# Editing a minibinder against a VapC toxin

The target was a bacterial VapC family toxin from a type II toxin-antitoxin system. Its binding site was largely helical, with hydrophobic side chains among polar and charged ones.

Target sequence: MFLLDTNICIFLIKKKNQILIDKINKNYNKGIFISTLTLAELEFGIQNSEQKEKNRISLIEFLTIFDVLPFEERDTQAFGIIKADLRKSGNLISSIDALLAAQAISRNLIFITNNTKEFKRVKNLIFEDWSQ

Starting 75-residue minibinder: MTVEEYLEELYEIVETEGKKKAFLEGIGLYFEILAQFGKDSEELKEYKKEFKKILRENGIPVILSKEQIKEAEAQ

All structures and changes in binding were computed from predicted interfaces, and none was measured.

Initially, the binder's second helix lay against target Ile60, Glu61, Thr64 and Ile65, and its third reached target Tyr28 and Asp67. The following loop hydrogen-bonded to target Asn25. Each trial edited the parent sequence, meaning the best binder up to that point.

## Trial 1

Lys52 to Asn, Leu55 to Tyr and Val62 to Phe gave a predicted loss. Lys52 had formed a salt bridge with target Asp67, while Leu55 and Val62 had rested against target Tyr28. Two aromatic rings may have crowded that patch, but no reliable structure emerged to check this.

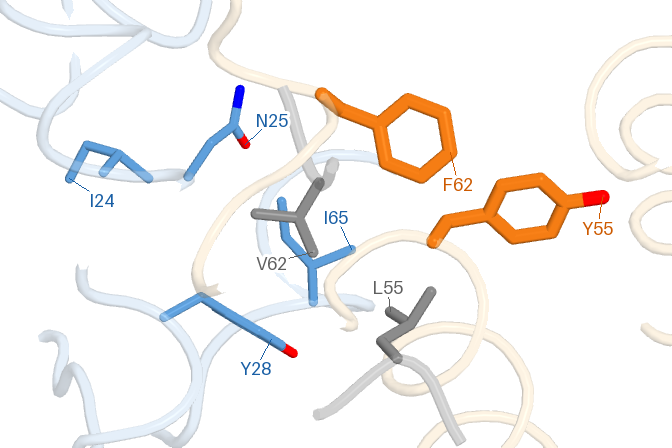
Val62 to Phe and Leu55 to Tyr are overlaid on the parent pose near target Asn25, Tyr28 and Ile65, with old side chains gray, new ones orange and target residues blue. Throughout, dashed lines are the polar contacts of just the one model drawn; the text follows the consensus of the predictions, so the two can differ.

## Trial 2

In the model, Tyr30 to Gly, Lys48 to Gln and Arg56 to Ile left the binder worse at binding. Its placement became uncertain. Glycine could not reproduce Tyr30's packing against target Thr64, nor isoleucine Arg56's salt bridge with target Asp67, though neither change was isolated.

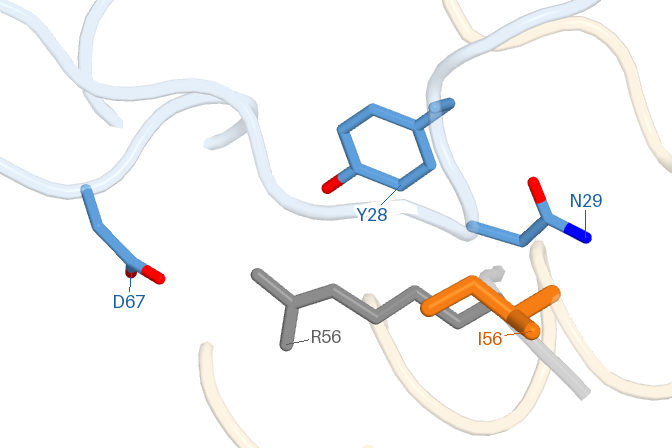
Arg56 to Ile is shown with target Tyr28, Asn29 and Asp67.

## Trial 3

The expected effect of Lys48 to Ile, Leu64 to Asn and Ile69 to Gln was weaker binding. Lys48 had donated a hydrogen bond to the backbone of target Leu63, which an isoleucine side chain cannot do. Ile69 had leaned on target Lys15, which Leu64 only grazed. The new contacts were unresolved.

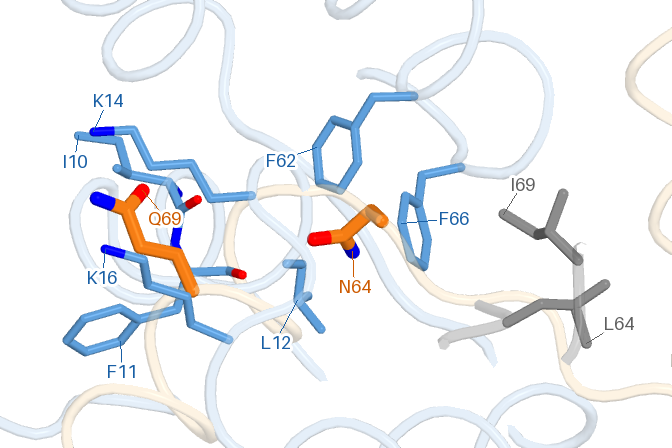
Ile69 to Gln and Leu64 to Asn are overlaid on the parent pose near target Leu12, Lys14 and Lys16.

## Trial 4

For Ile27 to Gly, Lys52 to Asn and Val62 to Leu, the prediction was worse. Ile27 had covered target Glu61 and Thr64. Glycine removed that side chain and may have loosened the second helix, although the complex could not be modelled dependably.

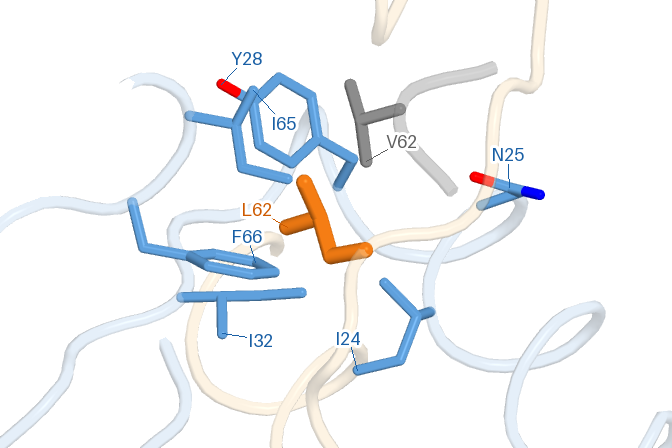
Val62 to Leu is overlaid on the parent pose near target Asn25, Tyr28 and Ile65.

## Trial 5

Lys52 to Ile and Ile69 to Asp produced a computed loss. The first edit removed the charge paired with target Asp67, and the second replaced a hydrophobic neighbor of target Lys15. Aspartate might attract that lysine, but there was no trustworthy pose to show such a pairing.

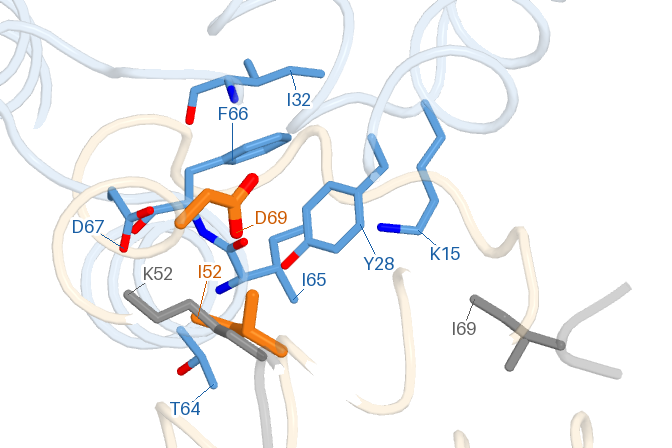
Lys52 to Ile and Ile69 to Asp are overlaid on the parent pose near target Lys15, Ile65 and Asp67.

## Trial 6

Phe51 to His and Ile69 to Gln appeared to make a poorer binder in the model. The original residues had touched target Thr64 and Lys15, respectively. Their more polar replacements may have packed less well, though their positions remained uncertain.

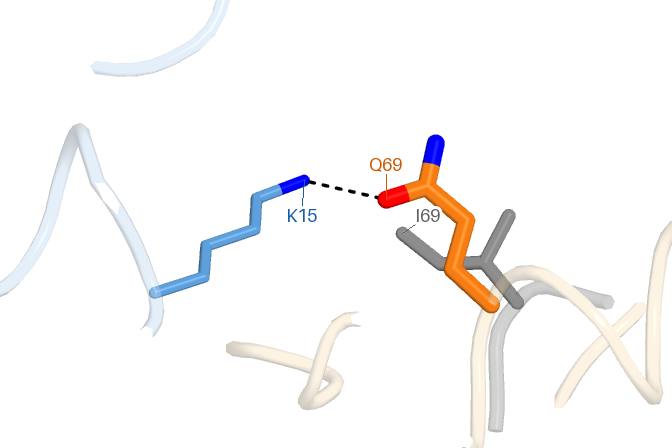
Ile69 to Gln is shown beside target Lys15.

## Trial 7

Ile27 to Phe, Val62 to Ser and Leu64 to Tyr were expected to weaken binding. No clear arrangement emerged. Phenylalanine may have fitted poorly against target Glu61 and Thr64, while serine offered less nonpolar surface than valine to target Tyr28 and Ile65.

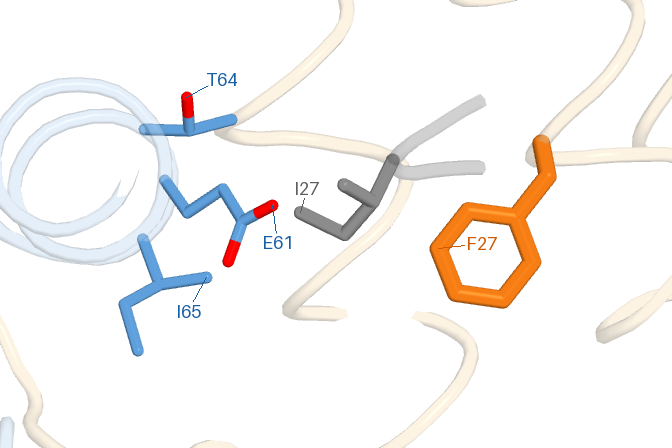
Ile27 to Phe is overlaid on the parent pose near target Glu61, Thr64 and Ile65.

## Trial 8

With Phe31 to Leu, Lys52 to Arg and Leu64 to Gln, the design was predicted to be worse. Phe31 had lain against target Ile60 and Glu61. Arginine retained the charge that had paired with target Asp67, and without a dependable structure the cause stayed open.

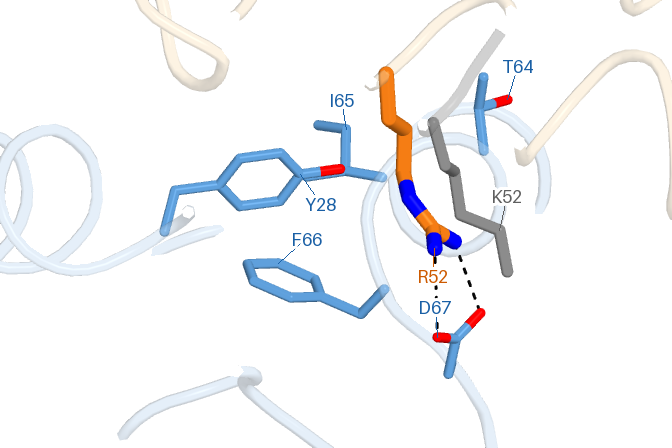
Lys52 to Arg is shown with target Thr64, Ile65 and Asp67.

## Trial 9

The computed verdict on Lys48 to Gly and Pro61 to His was a loss. Lys48 had contacted target Leu63 and Thr64, and Pro61 target Asn25. Both edits could have made the backbone more flexible, but the resulting interface was undetermined.

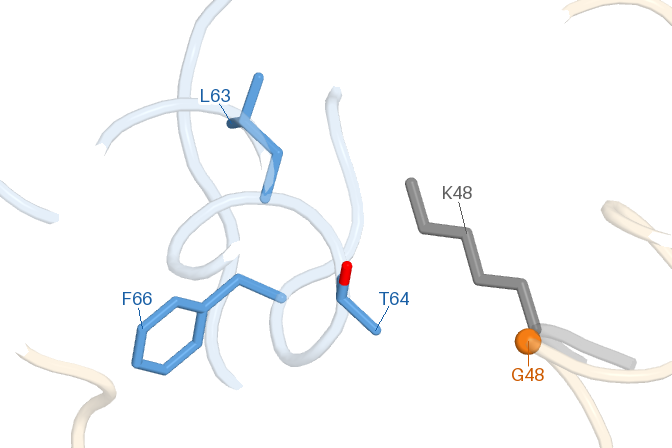
Lys48 to Gly is overlaid on the parent pose near target Leu63, Thr64 and Phe66.

## Trial 10

In the model, Tyr30 to Asn and Phe51 to Trp left the binder less able to bind. Both original rings had pressed against target Thr64. Shrinking one side chain and enlarging the other may have spoiled that fit, although the variant could not be placed reliably.

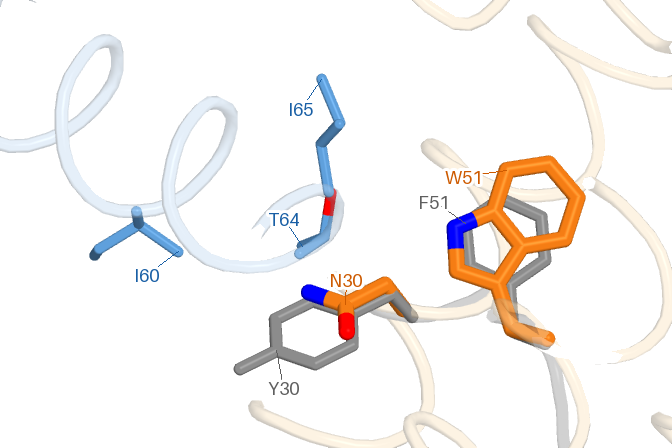
Tyr30 to Asn and Phe51 to Trp are shown with target Ile60, Thr64 and Ile65.

## Trial 11

The predicted effect of Leu55 to Gln and Val62 to Thr was weaker binding. Both edits put polar groups where hydrocarbon had met target Tyr28, a plausible penalty, though the new geometry was uncertain. The starting design remained the parent sequence.

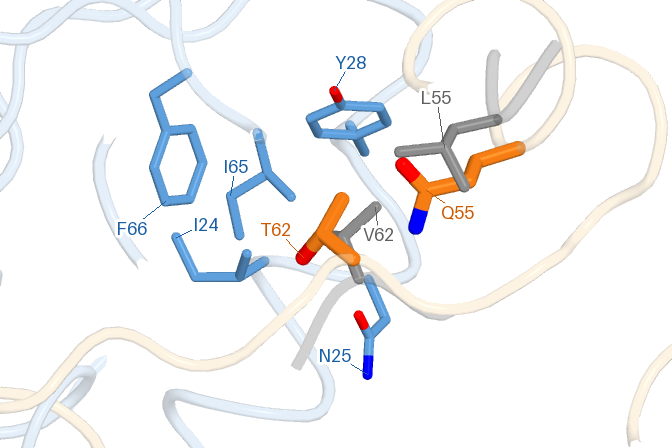
Val62 to Thr and Leu55 to Gln are overlaid on the parent pose near target Asn25, Tyr28 and Ile65.

## Trial 12

Lys48 to Val and Arg56 to Lys made little predicted difference and were not kept. Val48 lacked the hydrogen bond to target Leu63 and only brushed target Thr64. Lys56 still lay against target Tyr28 and Asn29 but made no salt bridge with Asp67. Elsewhere, binder Tyr30 gained contact with target Ile60, while binder Ile63 lost contact with target Ile65. The two polar links thus seemed dispensable here.

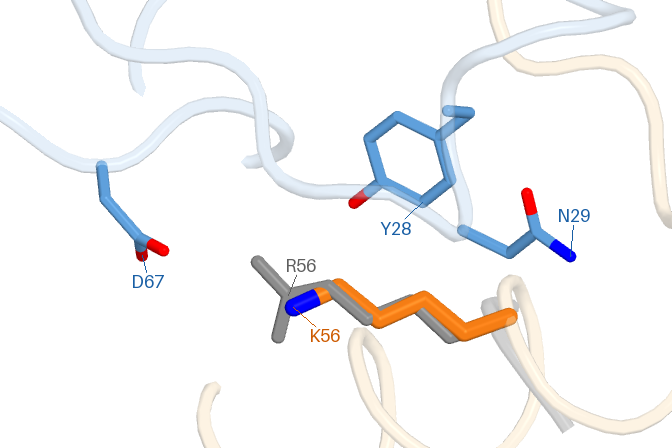
Arg56 to Lys is shown with target Tyr28, Asn29 and Asp67.

## Trial 13

Phe31 to Lys and Lys52 to Gln gave a large predicted gain, and both entered the parent sequence. Where Phe31 had packed against target Ile60 and Glu61, Lys31 formed a salt bridge with Glu61, plausibly a better match for an acidic side chain. Gln52 stayed against target Ile65 but exchanged the salt bridge with target Asp67 for a hydrogen bond to the backbone of target Thr64.

Binder Tyr30 and Leu34 also settled onto target Ile60, and binder Lys48 bonded to the backbone of target Phe66, while binder Pro61 left target Asn25. Neither edit could be credited alone.

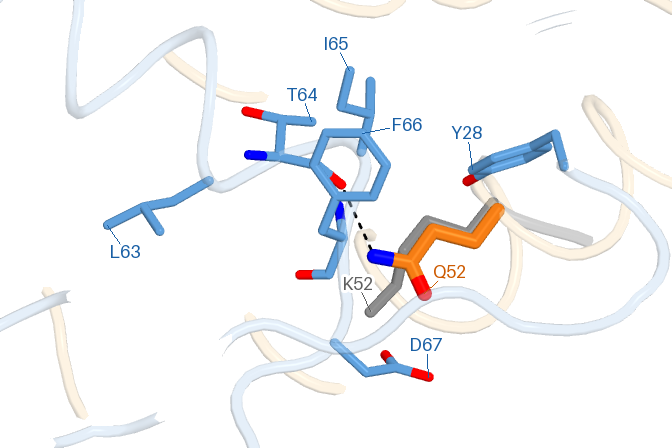
Lys52 to Gln is shown with target Thr64, Ile65 and Asp67.

## Trial 14

Gly18 to Ser and Lys20 to Glu appeared to improve binding in the model and were carried forward. Neither position touched the target consistently, before or after, so direct contacts did not explain the result. Binder Leu64 gained a backbone hydrogen bond with target Lys15, perhaps through an indirect adjustment of the fold.

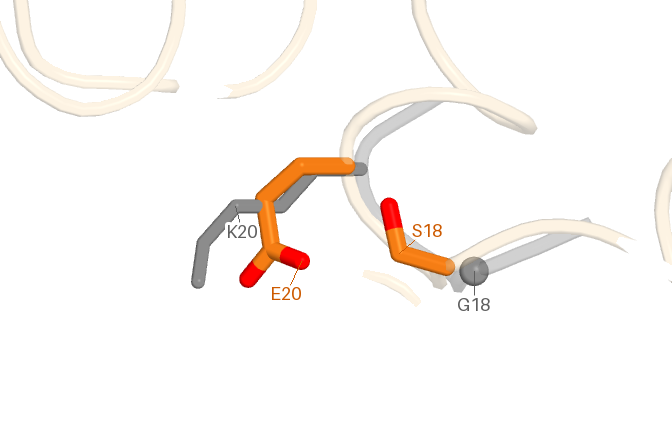
Gly18 to Ser and Lys20 to Glu are shown with no target residue near enough to draw.

## Trial 15

Ile33 to Val and Gln52 to Lys were expected to weaken binding and were set aside. Lys52 regained the salt bridge with target Asp67 but lost the bond to the backbone of target Thr64. Among other shifts, binder Leu55 left target Tyr28, and binder Leu64 lost its bond to target Lys15. Position 33 made no lasting target contact, which suggested a preference for glutamine at 52, although an indirect effect of valine remained possible.

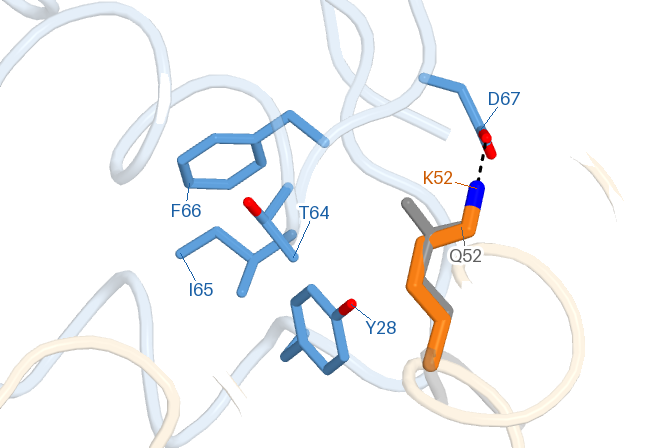
Gln52 to Lys is shown with target Thr64, Ile65 and Asp67.

## Trial 16

For Phe23 to Leu, Lys48 to Gln and Arg56 to Met, the prediction was better, and all three were kept. Gln48 hydrogen-bonded to the target backbone at Leu63 and Thr64, where lysine had reached Leu63 and Phe66. Met56 preserved the packing against target Tyr28 and Asn29, suggesting that this contact needed no charge. Leu23 only skimmed target Ile65, on which phenylalanine had rested. Other contacts also shifted, and the individual contributions could not be separated. Lys48 to Gln had also appeared in trial 2, with different companions and the opposite outcome.

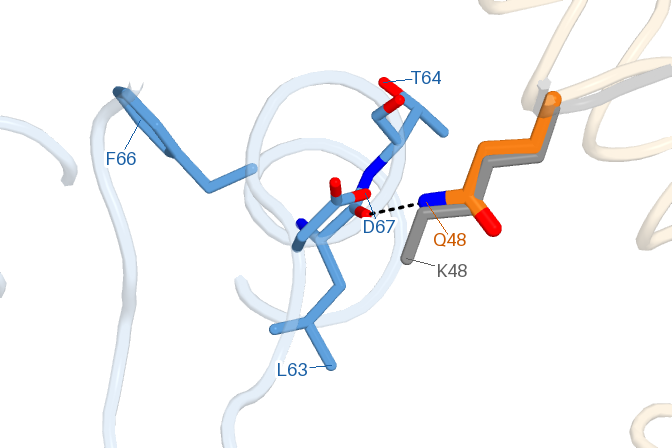
Lys48 to Gln is shown with target Leu63, Thr64, Phe66 and Asp67.

## The final design and the target's preferences

The best design came from trial 16 and combined its edits with those of trials 13 and 14. It ranked far above the start and had a confidently predicted interface.

Final sequence: MTVEEYLEELYEIVETESKEKALLEGIGLYKEILAQFGKDSEELKEYQKEFQKILMENGIPVILSKEQIKEAEAQ

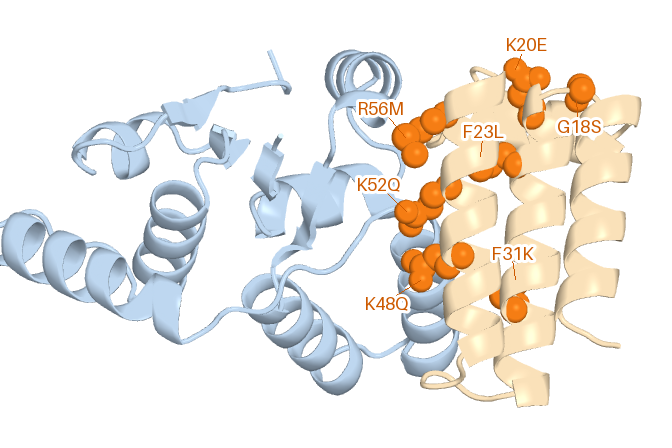
The final complex is shown with the target pale blue, the binder pale orange and side chains differing from the start as orange spheres.

The predictions favored glutamines at binder positions 48 and 52, whose neutral amides bonded to the target backbone around Leu63 and Thor64. In the final complex, Gln52 also hydrogen-bonded to target Asp67. They also favored a positive residue at 31, facing target Glu61, and a long side chain such as methionine at 56, against target Tyr28 and Asn29. Each preference was inferred from combined edits.

Hydrophobic packing carried much of the rest. Binder Ile27 met target Glu61, and binder Tyr30 and Leu34 covered target Ile60. In the binder's loop, Val62 lay against target Tyr28 and Ile65, and Ile63 against target Leu12, Ile21, Ile65 and Phe66, with both making backbone hydrogen bonds to target Asn25.

The predictions disfavored combinations that put glycine into the contacting helices, replaced binder Val62 or Phe51, or made binder Ile69 polar. Preserving a salt bridge to target Asp67 did not appear necessary.